Antibody Fv edits against a Natrarchaeobius nucleic acid-binding protein

The target is a nucleic acid-binding protein from Natrarchaeobius: MIGEVGLEEWLDAVALGDGYYYRCPKGHATLPPRDCCPECGGGLERRPLPSRGELRSYTVSNVSTPEYDDHTPLGIGIATFGPVDVTGRLPAAESGTLETGTTVRLAVEERPSDGSRVPVFRIDR

The starting binder is an antibody Fv: VH: EVQLVESGGGLVKPGGSLKLSCAASGFTVSDFDMSWVRQSPEKRLEWVATIKYGGGSTYYPDSVKGRFTISRDNAKNTLYLQMSSLRSDDTAIYYCTREGSPGGIFAYWGQGTILTVSS VL: DIVVTQSPKFMSTSAGDRVSITCKARQDIGKNLNWYQQKPGQSPKLLIYRASYRRTGVPDRFTGSGSGTDFTLTISSVQSEDVADYFCQQDESYPLTFGAGTKLELK

Backbone model:
């Protein structure tokens, strides 16, 4: 079950360096919040999210939207952390081109417009 | 489980040097911003050094800049604080900390090691 | 340097009371303020970060609020285990700085 408390707990963990993902007995991996495995309905066990991920793809949009505080250019990426993919903001792509496979770290950032927290990727440059 | 264990504190005369160690377990030290924070006998907390994840940029307040050096040994998963030109006002409990992401949030603290600088 | 000024220095209260501790930054720091609890004989522990986010495991009676220059830690119903020193700390810019602390005691 996806709920505000489950998402807040995950974001809290990520913000303090304690990110996690879920794994079921059949080996399916998923991100919180969830009460059970979406593939098989099995119970879920927390596993540490790796500290480093690899950038798989990203997009940079010059179209402003209210959902992102009309921020342009807007970078959004997908990165693989062990068995799971995470979607997040990618500010480094907003000022230059990045290569697929670039190492990223996961952090949390507040949106200025409403204070909600979103995942963000940071790179070692 | 995240653990931080400081060691190397002791009694040193003014002008002396000492190196503190912080053995980390449950995580890789180079993946996080790591810091030293000290607490005076009057209970005041003061940040004294940070080493950033990855490339390892270092930062210090003016009170210790030029006298203290933070470093890490990734093979031993250990953080260090090399202190020199010690003064009586460096007397404190020294805590090793792991910062959050973004940095500046002291999320985990060790038990501390005591430095006393006295004639 | 961004000085943060914490008040009161001491607070003596009764169990069940509502108490507030304030932290004032000399300049606008947004929400870049953290709160720590240090029980007697222990290391500091993070309670609240980014002004208002409770660390997982911190009781609901602890509430952080404020932004800009004025910040408050509120304990809605003080318990005996809340006897501790409390510190605020800004992380807007280096050097990272702490308030002078507040000692909370029960009568």
């Amino acid at each position: 079950m996806i709920g505000e408390v489950g998402l807040e707990e995950w974001l809290d963990a990520v913000a303090l360096g304690d990110g996690y993902y879920y794994r079921c007995p059949k080996g399916h991996a998923t991100l919180p919040p969830r009460d059970c495995c979406p593939e098989c309905g099995g119970g879920l066990e927390r596993r540490p999210l790796p500290s480093r991920g690899e950038l798989r793809s990203y997009t940079v949009s010059n179209v402003s939207t209210p959902e992102y505080d009309d921020h342009t250019p807007l970078g959004i990426g997908i990165a693989t952390f062990g068995p799971v993919d995470v979607t997040g903001r990618l500010p480094a792509a907003e000022s230059g081109t990045l290569e697929t496979g670039t190492t990223v770290r996961l952090a949390v950032e507040e949106r200025p417009s409403d204070g909600s927290r979103v995942p963000v990727f940071r790179i070692d440059r | 489980e995240v653990q931080l264990v400081e060691s190397g504190g002791g009694l040193v005369k003014p002008g002396g040097s000492l190196k503190l160690s912080c053995a980390a377990s449950g995580f890789t030290v180079s993946d996080f911003d790591m810091s030293w924070v000290r607490q005076s006998p009057e209970k005041r907390l003061e940040w004294v050094a940070t080493i950033k994840y990855g490339g390892g940029s270092t930062y210090y307040p003016d009170s210790v800049k030029g006298r203290f050096t933070i470093s890490r040994d990734n093979a031993k998963n250990t953080l260090y604080l090399q202190m020199s030109s010690l003064r009586s006002d460096d007397t404190a409990i020294y805590y090793c900390t792991r910062e959050g992401s973004p940095g500046g949030i002291f999320a985990y603290w060790g038990q501390g090691t005591i430095l006393t600088v006295s004639s | 340097d961004i000085v943060v000024t914490q008040s009161p220095k001491f607070m003596s209260t009764s169990a069940g009371d509502r108490v507030s501790i304030t932290c004032k930054a000399r300049q606008d720091i947004g929400k870049n303020l953290n709160w720590y609890q240090q029980k007697p004989g222990q290391s500091p522990k993070l309670l609240i970060y980014r002004a208002s986010y409770r660390r997982t495991g911190v009781p609901d009676r602890f509430t952080g609020s404020g932004s800009g220059t004025d910040f408050t830690l509120t304990i809605s119903s003080v318990q005996s285990e809340d006897v501790a020193d409390y510190f605020c700390q800004q992380d807007e810019s280096y050097p990272l700085t702490f308030g002078a602390g507040t000692k909370l005691e029960l009568k």

Heavy- and light-chain residues carry the prefixes H: and L: and are numbered sequentially along each chain; target residues have no prefix. The site spans a helix and loop from L11 to D18, a basic patch at R52 and R105, and a strand surface around E109, E110 and R117. All structures and binding effects are model predictions, and experiments might disagree. Each design is made from the best so far, called the parent sequence.

Design 1 combines A to K at position H:107, Y to V at H:108, K to S at L:31 and R to L at L:55. Originally H:A107 and L:R55 rest against L16, H:Y108 hydrogen-bonds to D18, and L:K31 grazes E110. Computed binding goes down sharply. No reliable pose emerges, possibly because the cover over L16 and D18 is disturbed.

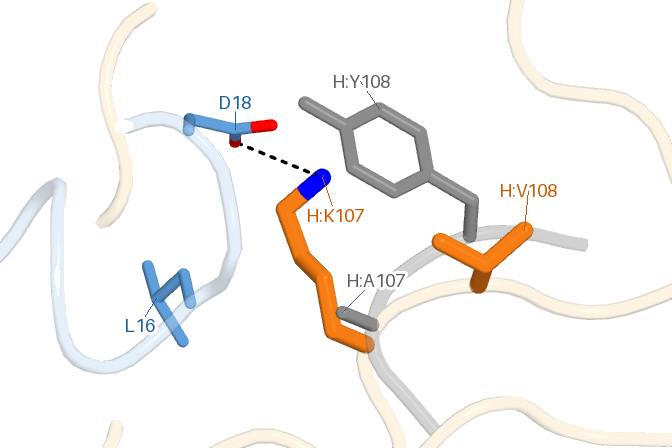
A to K at H:107 and Y to V at H:108 near L16 and D18, with old side chains gray, new ones orange and target residues blue. Only one of the repeated predictions is pictured each time, with dashes for its possible hydrogen bonds; some don't hold up in repeat predictions, and the text doesn't count them.

Design 2 makes Y to F at position H:53, Y to I at L:49 and R to G at L:55. H:Y53 lies against R105 and D124, L:Y49 hydrogen-bonds to D12 and R117 while covering the helix, and L:R55 touches L16. The set is predicted to be neutral and is not kept. H:F53 retains its packing, L:I49 touches only L16, and L:G55 and L:L46 lose contact. The contacts do not explain why these losses are tolerated.

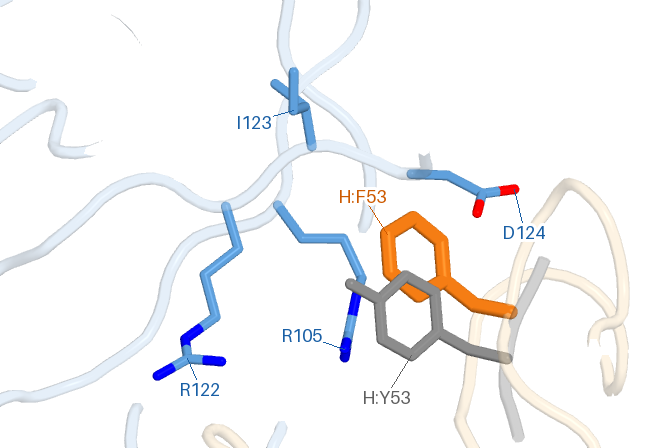
Y to F at H:53, with R105, R122 and D124.

Design 3 changes G to L at position H:103 and I to V at L:29, neither in steady contact with the target. It is a better predicted binder and becomes the parent sequence. The new residues make no lasting contact either, leaving the gain unexplained.

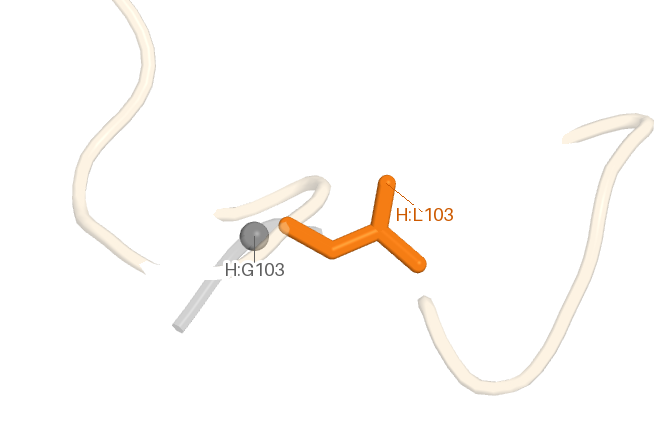
G to L at H:103, with no target residue close enough to draw.

Design 4 introduces F to N at position H:32, S to N at H:101 and Y to F at L:53. H:F32 sits on G17, H:S101 shares a backbone hydrogen bond with A15, and L:Y53 hydrogen-bonds to E110 and G115. Computed binding is about unchanged, and the parent sequence stays. H:N101 adds bonds to V14 and R105, and L:F53 packs against E109, E110 and R117, but H:N32 only skims G17. Gains and losses may cancel.

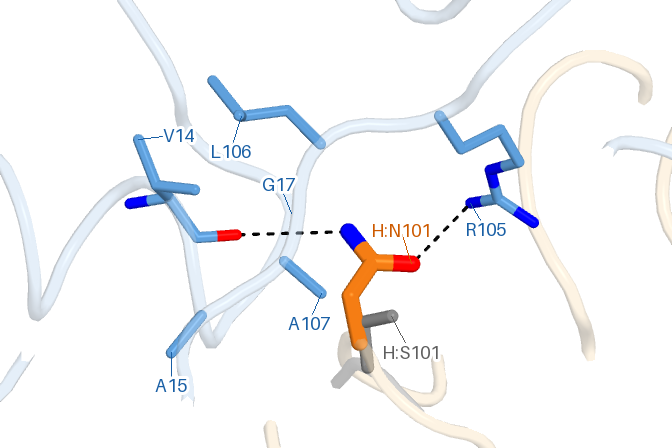
S to N at H:101, with V14, A15, R105 and A107.

Design 5 pairs D to N at position H:31 with F to K at H:32. The aspartate bonds to S51 and forms a salt bridge with R52, while the phenylalanine covers G17. The pair is computed to be unfavorable. H:N31 hydrogen-bonds to R52 and H:K32 to the G17 backbone, but a more positive loop probably suits the basic patch less well.

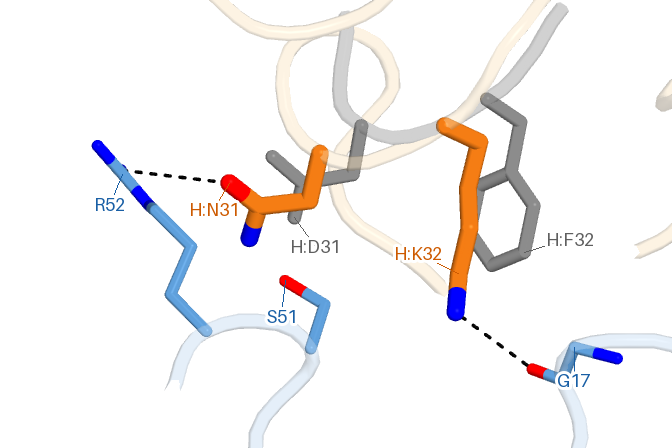
D to N at H:31 and F to K at H:32, with G17, S51 and R52.

Design 6 makes G to F at position H:54, which has no steady contact, and R to N at H:98, which bonds to the L16 backbone and pairs with D18. The result is predicted to be strongly deleterious. The binder cannot be placed with confidence; loss of the salt bridge is a plausible cause, though the added bulk may contribute.

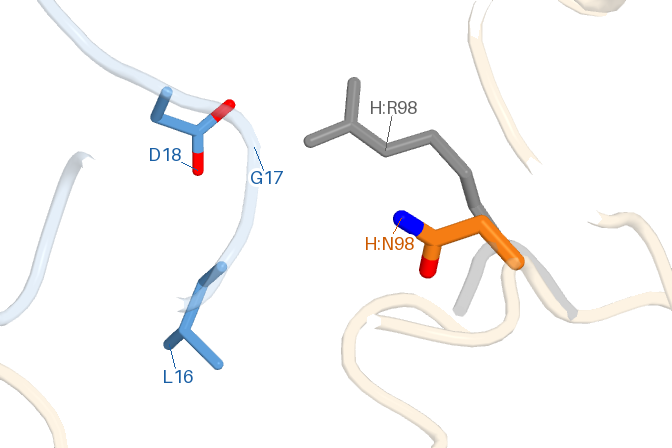
R to N at H:98, laid onto the parent's pose beside L16, G17 and D18.

Design 7 combines S to N at position H:101, P to A at H:102 and Y to F at L:53. The serine bonds to A15, the proline touches R122, and the tyrosine contacts E110, G115 and R117. Computed binding goes up, making this the parent sequence. H:N101 adds bonds to the backbones of V14 and L106, H:A102 brushes A15 and R105, and L:F53 spreads over E109, E110, S116 and R117. Design 4 shares two of these edits, so the difference lies in adding H:A102, keeping H:F32, or both.

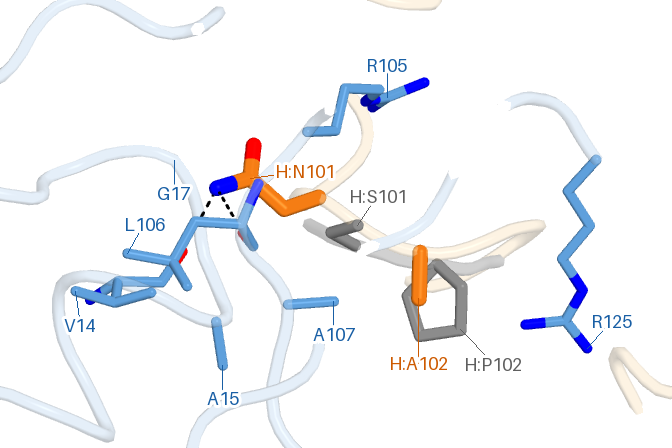
S to N at H:101 and P to A at H:102, with V14, A15, R105 and L106.

Design 8 changes D to T at position H:31, now only lightly touching S51 and R52, and A to L at H:107, which meets L16. It is a poorer predicted binder. The pose shifts: H:T31 reaches P50 and S51, and H:L107 adds D18, but the H:F32 contact with G17 and backbone bonds to A15 and L16 disappear. Leucine may be too large here.

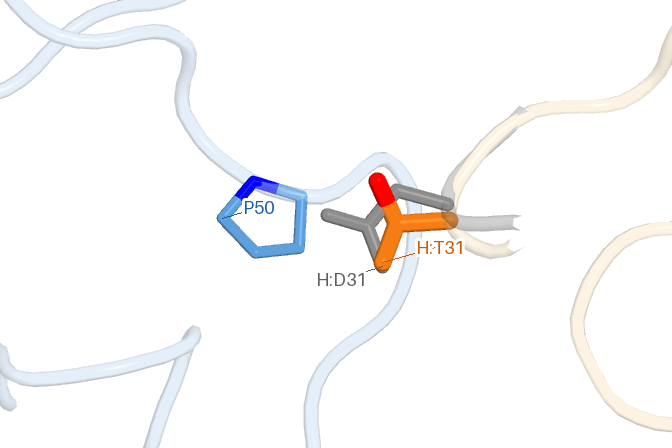
D to T at H:31 near P50, with the old binder laid onto the new pose.

Design 9 makes Y to S at position H:53, which leans on R52 and R105, and F to L at L:53, which covers the strand surface. Computed binding goes down. H:S53 hydrogen-bonds to both arginines, while L:L53 keeps only E110 and R117, suggesting that the smaller side chains give up useful packing.

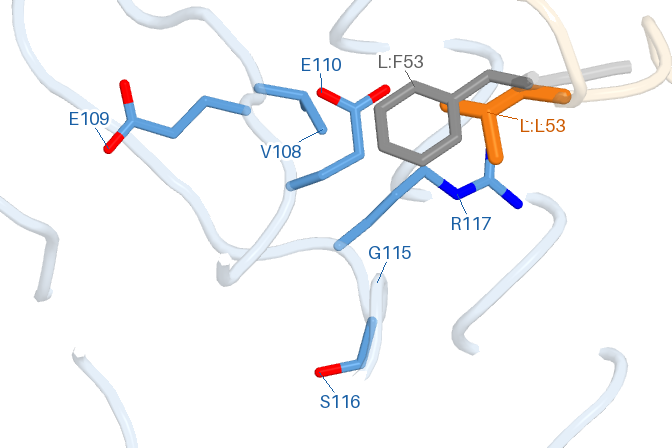
F to L at L:53, with E109, E110, S116 and R117.

Design 10 combines K to N at position H:52, E to V at H:99, L to G at H:103 and F to L at L:53. Of these, only L:F53 is firmly engaged, on the strands, while H:E99 grazes L16. The set is computed to be highly unfavorable. The edited heavy-chain residues make no steady contact, L:L53 scarcely reaches R117, and neighboring light-chain contacts vanish. The ring again seems useful, although its loss is not isolated.

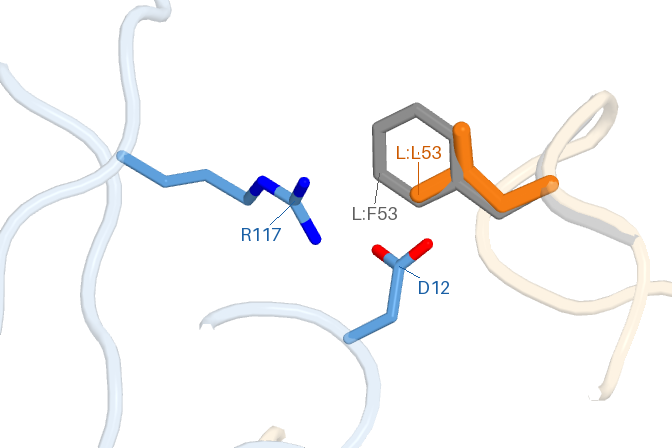
F to L at L:53 near D12 and R117, with the old binder laid onto the new pose.

Design 11 introduces E to V at position H:99, G to D at H:100, Y to K at L:49 and T to Y at L:56. The heavy-chain pair lightly touches the helix, and both light-chain residues hydrogen-bond to D12. This is a far poorer predicted binder. It has no dependable pose, perhaps because bulkier residues at H:100 and L:56 crowd the helix.

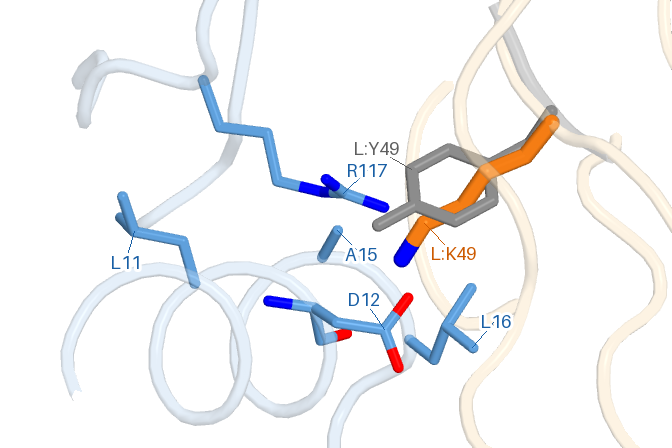
Y to K at L:49, laid onto the parent's pose beside D12, A15, L16 and R117.

Design 12 pairs R to K at position L:54, whose backbone bonds to R117, with R to E at L:55, which lies against L16. Computed binding goes down steeply, leaving the pose uncertain. Since design 2 tolerates glycine at L:55, a new negative charge near the acidic helix seems a likelier cause than lost packing.

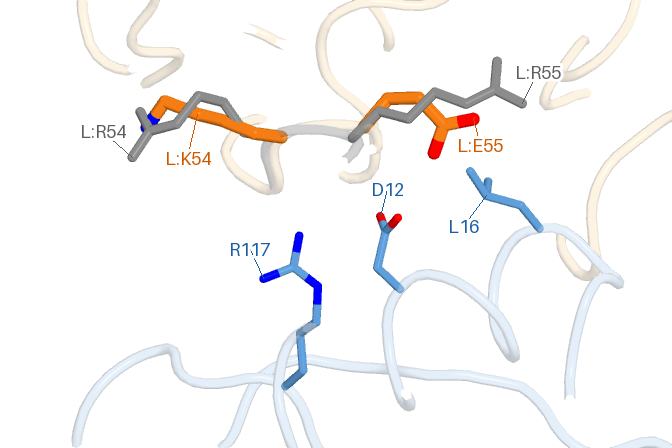
R to K at L:54 and R to E at L:55, laid onto the parent's pose beside D12, L16 and R117.

Design 13 makes K to N at position H:52, Y to Q at H:53 and E to L at H:99. The lysine has no steady partner, the tyrosine rests on R52 and R105, and the glutamate skims L16. The edits are predicted to be neutral and are dropped. H:Q53 bonds to S51 and packs against R52, apparently compensating for the ring, while the other two add no contacts.

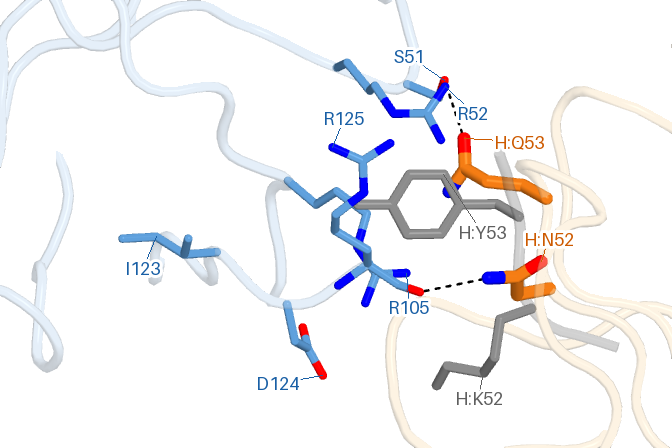
Y to Q at H:53 and K to N at H:52, with S51, R52 and R105.

Design 14 combines K to N at position H:52, Y to Q at H:53, G to D at H:54 and L to G at H:103. Only H:Y53 has substantial contacts, with R52 and R105; H:G54 just reaches R52. The combination is computed to be favorable and is kept. H:Q53 bonds to both S51 and R52, H:N52 and H:G103 graze R105, and L:Y94 gains a bond to R125. H:D54 has no steady contact, but its charge may complement the basic patch. No single edit can be credited.

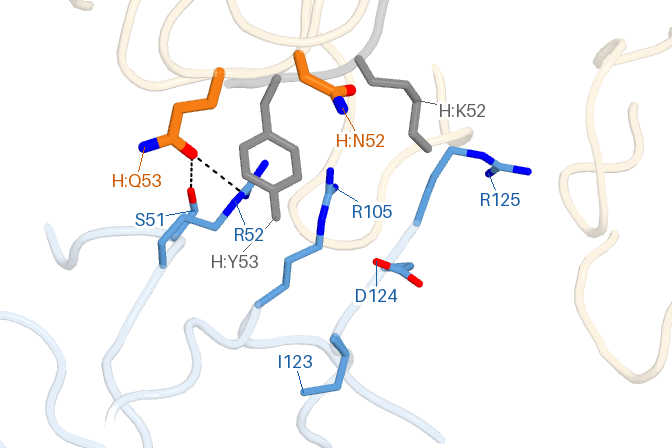
Y to Q at H:53 and K to N at H:52, with S51, R52, R105 and R125.

Design 14 is the best overall, a far better predicted binder than the start, with a confidently modelled interface. It carries H:N52, H:Q53, H:D54, H:N101, H:A102, L:V29 and L:F53: VH: EVQLVESGGGLVKPGGSLKLSCAASGFTVSDFDMSWVRQSPEKRLEWVATINQDGGSTYYPDSVKGRFTISRDNAKNTLYLQMSSLRSDDTAIYYCTREGNAGGIFAYWGQGTILTVSS VL: DIVVTQSPKFMSTSAGDRVSITCKARQDVGKNLNWYQQKPGQSPKLLIYRASFRRTGVPDRFTGSGSGTDFTLTISSVQSEDVADYFCQQDESYPLTFGAGTKLELK

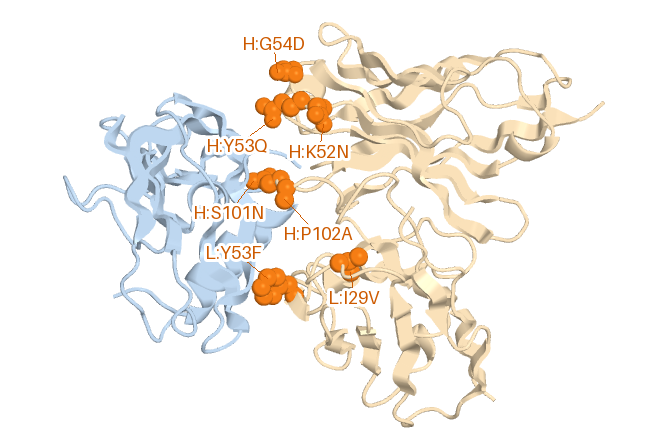
The final complex, with the target pale blue, the binder pale orange and side chains that differ from the start as orange spheres.

The predictions favor a binder that holds D18 with H:R98 and H:Y108, meets L16 with a small residue at H:107, and covers G17 with H:F32. They also favor asparagine at H:101 to bond with exposed backbone, alongside alanine at H:102, and an aromatic ring at L:53 across the strands. Acidic or neutral polar residues, such as H:D33 and H:Q53, suit R105 and R52. L:Y49 and L:T56 supply hydrogen bonds to D12, although the tyrosine is replaceable in one combination. Because every design combines edits, the cautions are inferences: avoid added bulk beside the helix, added positive charge facing the basic patch, negative charge at L:55 and loss of the salt bridge to D18.